Researcher: The target is a glycosyl hydrolase 108 family protein from Pseudomonadota: MTYRYSVSFIHAIHYLLPAEGGYVNNPHDTGGQTKLGISQRSYPHLNIAALTEDDATEIYYRDFWLKAGCDKLPAGISLAVFDAAVQHGIKPAVQQLQQALAVLDDGVIGPDTLNAVEAFAPQYLFIRLLNRRALTYARIIAVNPTQKAFLSGWFNRLDKLTSAVLEVL

The starting binder is a nanobody: QVQLAESGGGLVQPGGSLRLSCSASGGYSIIFIMGWYRQAPGKQRELVASIELSASGNTNYADSVKGRFTISRDNVEKRVYLEMNNLKPEDTAVYYCNALGYNSEYWGQGTQVTVSS

Predicted complex (target, then binder):
């Protein structure tokens, strides 16, 4: 790894790596080994067992932080969007931001989205982002309540995210 | 529109094994959880196993299958698998693949699993 990471990303990755857990190898899982939230199946050319924290950091930077446009967002907001991108995917995370901003939620960070972020008070934007995450969880379970076993873990993640965001907001 | 197709069902003796596969195709609907349900004749459809599609990949199992069944996923091929070991006559049912999204839910057509005693 040779990229120079921003202070915001370094803070975000220190939050994220513990949240994604450690090494897991389930012999019955066709996805194979998973380490630091990175699975062999998702990255078939990687040696997951030899994956370092530096390797995982670069994957999260390249495939989530940059792709979700977090490098263009203010401190704290970037972390909230980054965590949503890791949990729900890039497009849903950007749509949650756009919904919190009340702009077109096309899932693509463009000038209208960036201008809206600049005009929004960061503390209030973060609260609205938390509400969008919570609403996403609620809607999933409202469609099929038999999946409710995931709820406590989802809200524990939001508690940890909130603490991390407040450190830099 | 997401479309789900199951395969891998069949007839097996008690103690045997089967592997169910579910492939997802179609539109770009955002899916957060995939899972397997089963329905025996005259019974309500019940959750068997589910898996989050996020990087964490957390799983959930019905008590009746815990330790015998394993759910897994292949995000590259857009597939979810159910490895069923030590099968019992009470596992006989139609097994359905399910995909759960933000405001949407999709079901497969089902695949029959029969465990003859």
């Amino acid at each position: 790894m040779t990229y120079r990471y921003s202070v915001s990303f370094i803070h975000a990755i220190h939050y994220l790596l513990p949240a994604e857990g450690g090494y897991v190898n389930n012999p019955h899982d066709t996805g194979g080994q998973t380490k630091l939230g990175i699975s062999q199946r998702s990255y078939p050319h990687l040696n997951i067992a030899a994956l370092t924290e530096d390797d995982a950091t670069e994957i999260y930077y390249r495939d989530f932080w940059l792709k979700a446009g977090c490098d263009k967002l203010p401190a704290g907001i970037s972390l909230a969007v980054f965590d949503a991108a890791v949990q729900h995917g890039i497009k849903p995370a950007v749509q949650q931001l756009q919904q919190a901003l009340a702009v077109l939620d096309d899932g693509v960070i463009g000038p209208d989205t960036l201008n809206a972020v600049e005009a929004f008070a960061p503390q209030y934007l973060f609260i609205r982002l938390l509400n969008r995450r919570a609403l996403t969880y609620a809607r999933i379970i409202a469609v099929n309540p038999t999946q409710k076993a995931f709820l406590s873990g989802w809200f524990n993640r939001l508690d940890k995210l909130t603490s991390a965001v407040l450190e830099v907001l | 529109q997401v479309q789900l197709a199951e395969s891998g069902g069949g007839l097996v003796q008690p103690g045997g094994s089967l592997r169910l596969s579910c492939s997802a195709s179609g539109g770009y609907s955002i899916i957060f959880i995939m899972g397997w349900y089963r329905q025996a004749p005259g019974k309500q459809r019940e959750l068997v196993a589910s898996i989050e599609l996020s990087a964490s990949g957390n799983t959930n199992y019905a008590d009746s299958v815990k330790g015998r069944f394993t759910i897994s996923r292949d995000n590259v091929e857009k597939r979810v698998y159910l490895e069923m070991n030590n099968l019992k006559p009470e596992d006989t049912a139609v097994y359905y693949c399910n995909a759960l999204g933000y405001n949407s839910e999709y079901w497969g057509q089902g695949t029959q699993v029969t465990v003859s005693s």

How does it sit?

Modeller: Numbering each chain sequentially, the binder's three CDR loops lie against target helices bearing H88, I140 and F150, while its framework reaches target loops around D29, R41 and Q147. All structures and binding effects here are computed, not measured.

Researcher: What does S50Y do? This CDR2 serine hydrogen-bonds to target Q147 and touches F150.

Modeller: Predicted affinity is far lower. The model finds no reliable placement for the binder, perhaps because the ring cannot fit. The parent sequence stays.

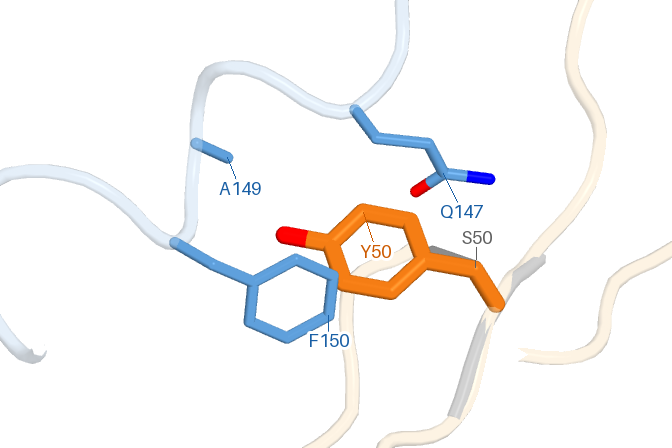
S50Y laid onto the earlier pose, with the old side chain gray, the new orange, and target Q147, A149 and F150 blue. These views use one predicted model apiece and draw its polar contacts as dashes; the text counts only contacts that most of the models share.

Researcher: And A55M, where a CDR2 alanine touches target G37?

Modeller: It is expected to help, and joins the parent sequence. Methionine keeps G37 and adds I38 and F64, so its flexible chain probably covers hydrophobic surface beyond alanine's reach.

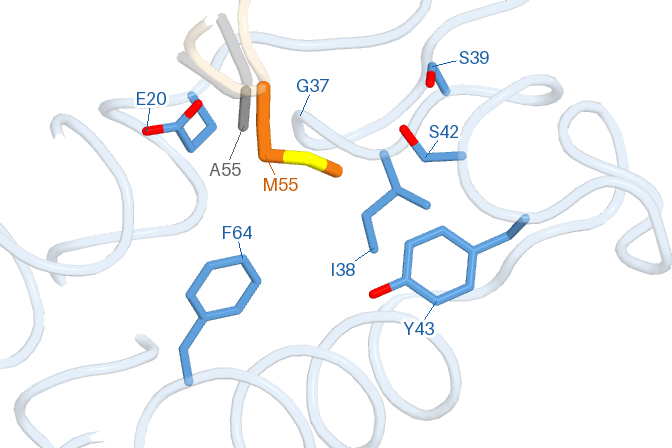
A55M with target G37, I38 and F64.

Researcher: In CDR3, Y102 rests against target T136. What about Y102E?

Modeller: Computed binding goes up, so this carries forward too. Glutamate hydrogen-bonds to T136 and forms a salt bridge with target R139. Matching that positive charge likely outweighs a lost hydrogen bond between binder S56 and target E20.

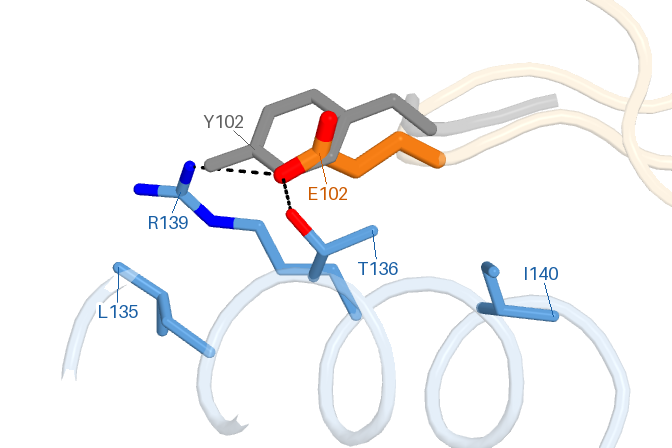
Y102E with target T136 and R139.

Researcher: S54G removes a CDR2 side chain touching target Q87. What follows?

Modeller: It is predicted to stabilize the complex and enters the parent sequence. Glycine only grazes the target, but binder M55 gains a backbone-to-backbone hydrogen bond with target V86, and binder E102 a salt bridge with R132. Glycine's flexibility may let the loop settle.

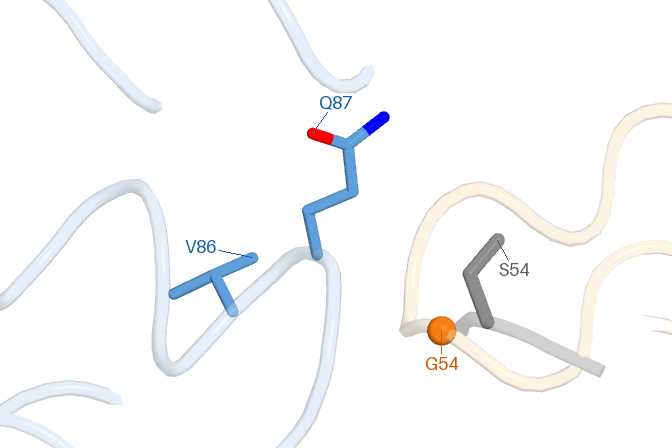
S54G with target V86 and Q87.

Researcher: Binder E102 now pairs with target R132 and R139 and hydrogen-bonds to T136. What does E102K do?

Modeller: It is expected to hurt, so glutamate stays. Lysine still touches T136 and R139, but loses those polar bonds and brings positive charge near R139, probably causing repulsion.

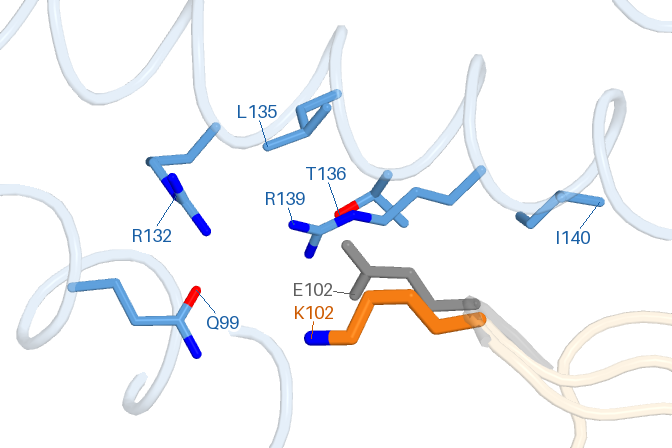
E102K with target R132, T136 and R139.

Researcher: What about G54D, where glycine brushes target V86 and Q87?

Modeller: Computed binding goes down, and glycine remains. Aspartate contacts Q87, but binder M55 loses its backbone bond and binder F32 loses target P92 and T136. Like serine, it may keep the loop from settling.

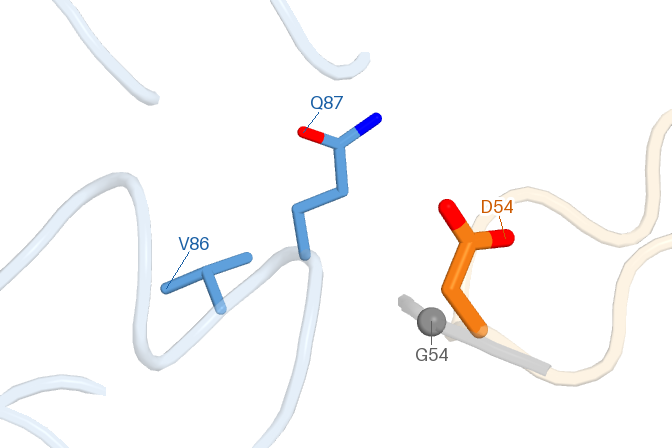
G54D with target V86 and Q87.

Researcher: And S50R, replacing the serine hydrogen-bonded to target Q147?

Modeller: This mutant is less likely to bind, by the model, and is dropped. Arginine touches target F150, but the hydrogen bond goes, and binder I33 and L47 lose contacts. As with tyrosine, bulk seems the trouble.

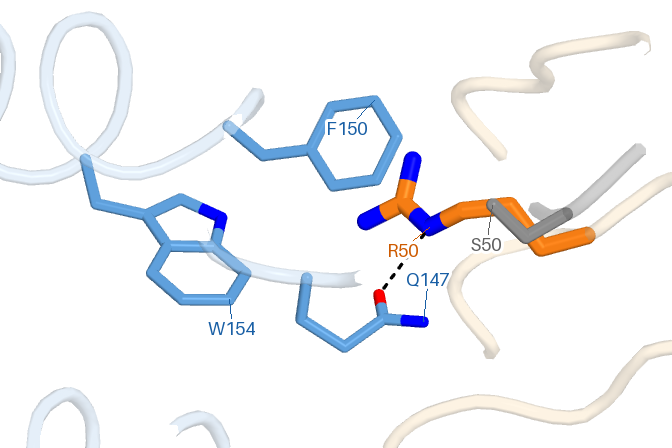
S50R with target Q147, F150 and W154.

Researcher: L100 in CDR3 lies against target I140, V143, N144 and Q147. How does L100F fare?

Modeller: It is predicted to destabilize the complex greatly, so leucine stays. Phenylalanine touches the same residues, while nearby CDR3 contacts shift. The ring may be too bulky, though the contacts don't explain so large a drop.

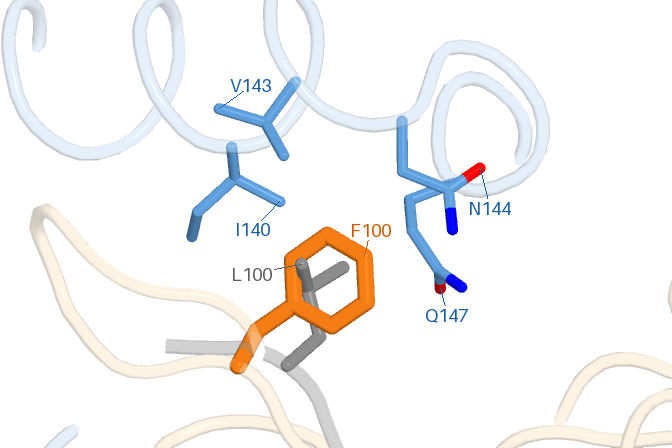
L100F with target I140, V143, N144 and Q147.

Researcher: What of S104N, at a CDR3 serine that skims target V143?

Modeller: Predicted affinity is about the same, and the parent sequence stands. Asparagine also just skims V143, suggesting a peripheral position.

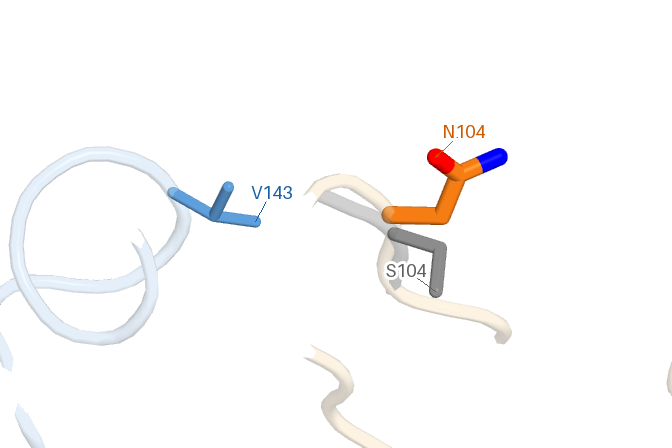
S104N with target V143.

Researcher: E102W replaces the glutamate bonded to target R132, T136 and R139. What happens?

Modeller: Predicted affinity is lower, so it isn't kept. Tryptophan lies against T136 and R139, but a large surface apparently cannot replace the salt bridges and hydrogen bond.

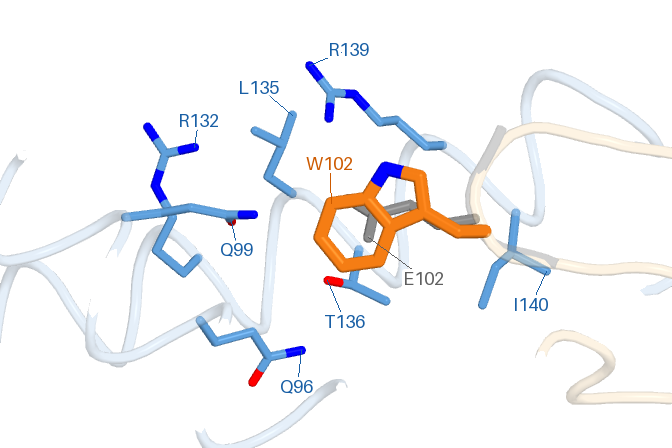
E102W with target R132, T136 and R139.

Researcher: In CDR1, F32 contacts target H88, P92, T136 and I140. And F32Y?

Modeller: Computed binding hardly changes, and phenylalanine stays. Tyrosine keeps all but P92, so the shared ring probably does the work.

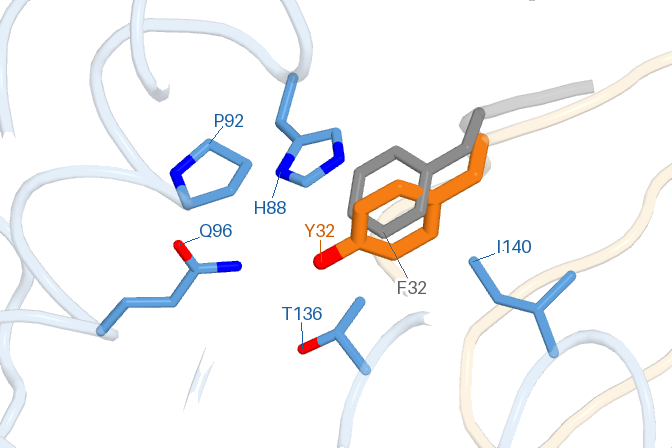
F32Y with target H88, P92, T136 and I140.

Researcher: What about G101T, where a CDR3 glycine grazes target I140?

Modeller: It is expected to make little difference and isn't adopted. Threonine hardly reaches I140 either, so it seems to add nothing useful.

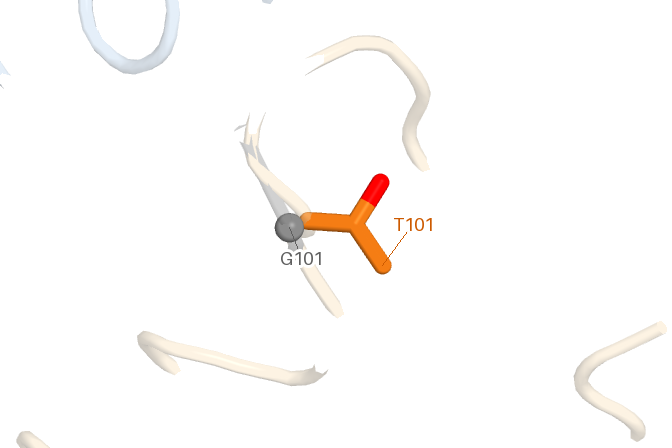
G101T, with no target residue close enough to draw.

Researcher: How does L100N do, given leucine's contacts with target I140, V143, N144 and Q147?

Modeller: Predicted affinity holds roughly level, and leucine remains. Asparagine keeps only Q147, hydrogen-bonding to it, while binder Y37 and S50 lose their bonds to that residue. Gains elsewhere, at target A149 and F150, may compensate. Hydrophobicity appears optional here.

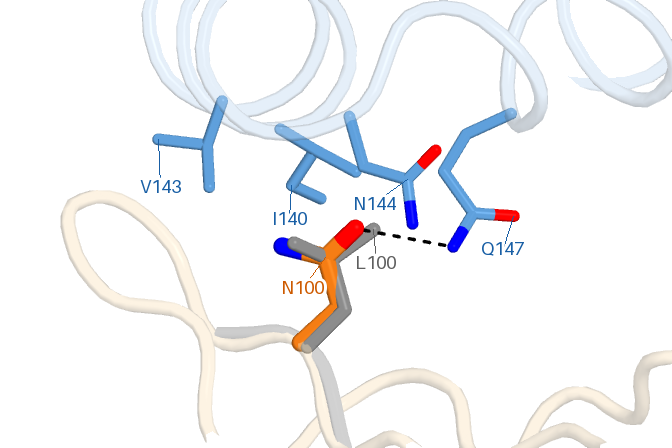
L100N with target I140, V143, N144 and Q147.

Researcher: E52 in CDR2 touches target F150 and hydrogen-bonds to W154. What does E52W do?

Modeller: It is expected to hurt, and is set aside. Tryptophan touches target Q87, H88 and W154 and bonds to Q87's backbone, but loses F150 and the W154 hydrogen bond. That bond may matter, since tryptophan cannot accept it as glutamate does.

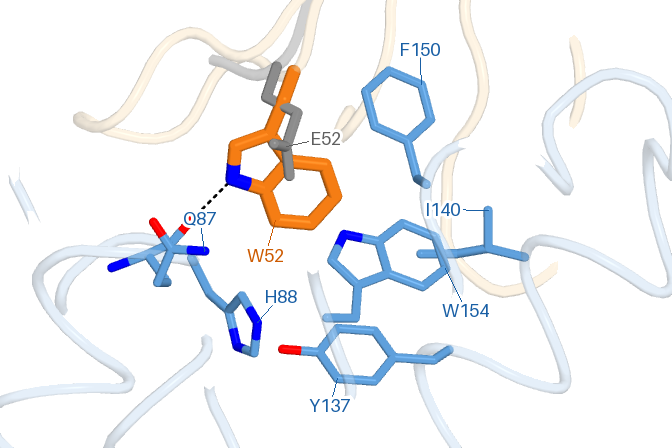
E52W with target Q87, H88, F150 and W154.

Researcher: And S50P, at the serine bonded to target Q147?

Modeller: The mutant is about as likely to bind, by the model, so serine stays. Proline gives up the hydrogen bond and touches target F150. Alongside tyrosine and arginine, this suggests compactness matters more than that bond.

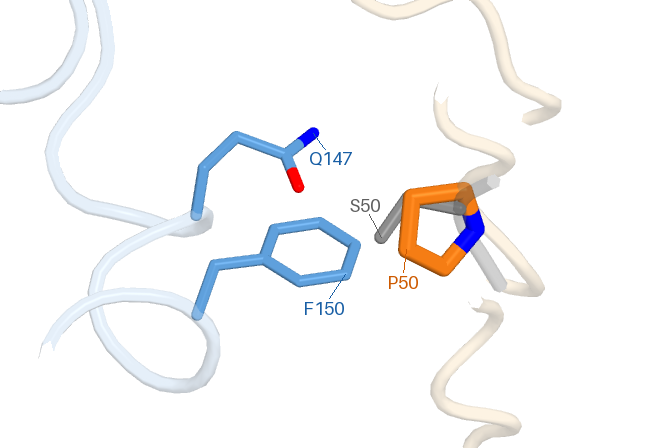
S50P with target Q147 and F150.

Researcher: E105 in CDR3 touches target V143 and hydrogen-bonds to N144. What about E105D?

Modeller: Computed binding is essentially unchanged, as is the parent sequence. Aspartate keeps both interactions, so either length seems adequate, although binder E102 loses its bridge to target R132.

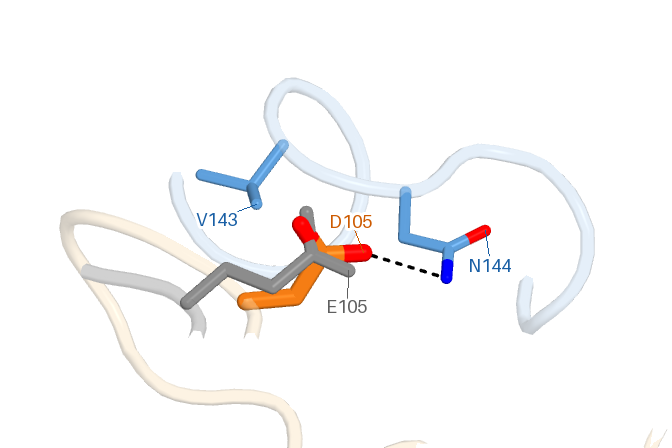
E105D with target V143 and N144.

Researcher: What does E102L do to the glutamate's hold on target R132, T136 and R139?

Modeller: It is predicted to destabilize the complex and is left out. Leucine touches T136 and R139 without polar bonds. Tyrosine, lysine, tryptophan and leucine all trail glutamate, which points to its negative charge.

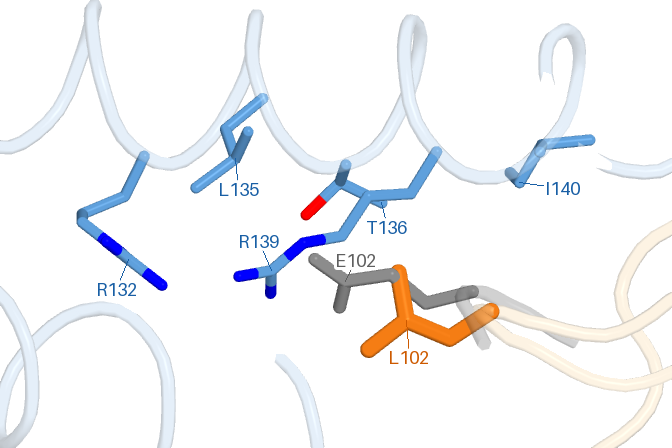
E102L with target R132, T136 and R139.

Researcher: And S29L, where a CDR1 serine lightly touches target H88 and P92?

Modeller: Predicted affinity barely moves, so serine stays. Leucine makes no consistent target contact, which probably explains why.

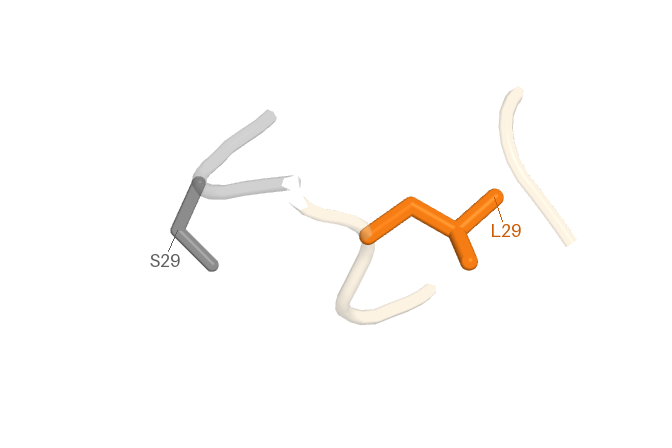
S29L, with the old binder laid onto the new pose and no target residue close enough to draw.

Researcher: Which design is best overall?

Modeller: S54G+A55M+Y102E, with a confidently modelled interface and far higher predicted affinity than the start: QVQLAESGGGLVQPGGSLRLSCSASGGYSIIFIMGWYRQAPGKQRELVASIELGMSGNTNYADSVKGRFTISRDNVEKRVYLEMNNLKPEDTAVYYCNALGENSEYWGQGTQVTVSS

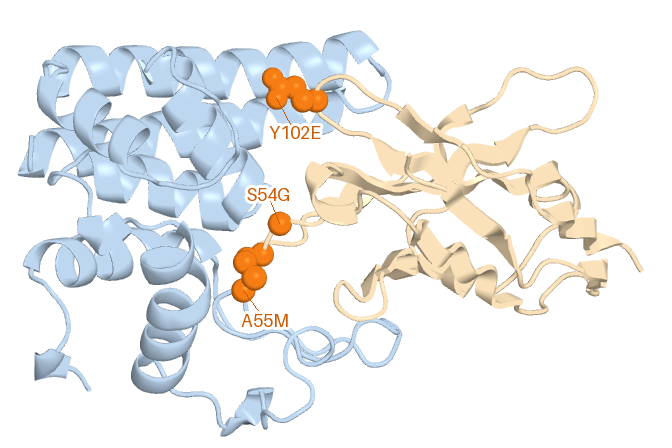
The final complex, target pale blue and binder pale orange, with changed side chains as orange spheres.

Researcher: What does this target want from a binder?

Modeller: The predictions favor glutamate at binder 102, facing target R132, T136 and R139. They favor methionine at 55, against target I38, Y60, F64 and V86, with glycine at 54 apparently allowing the neighboring backbone bond.

They also favor keeping binder E52 bonded to target W154 and a compact residue at 50. Either phenylalanine or tyrosine serves at 32, leucine or asparagine at 100, and either acid at 105. Binder I33 against target F150 and W154, and framework Y37 and D74 bonded to target Q147 and R41 respectively, also carry the modelled interface, though no mutation tests them.

The predictions argue against bulk at binder 50, 52 and 100, serine or aspartate at 54, and positive or hydrophobic side chains at 102. The mutations tried at 29, 101 and 104 offer no computed gain.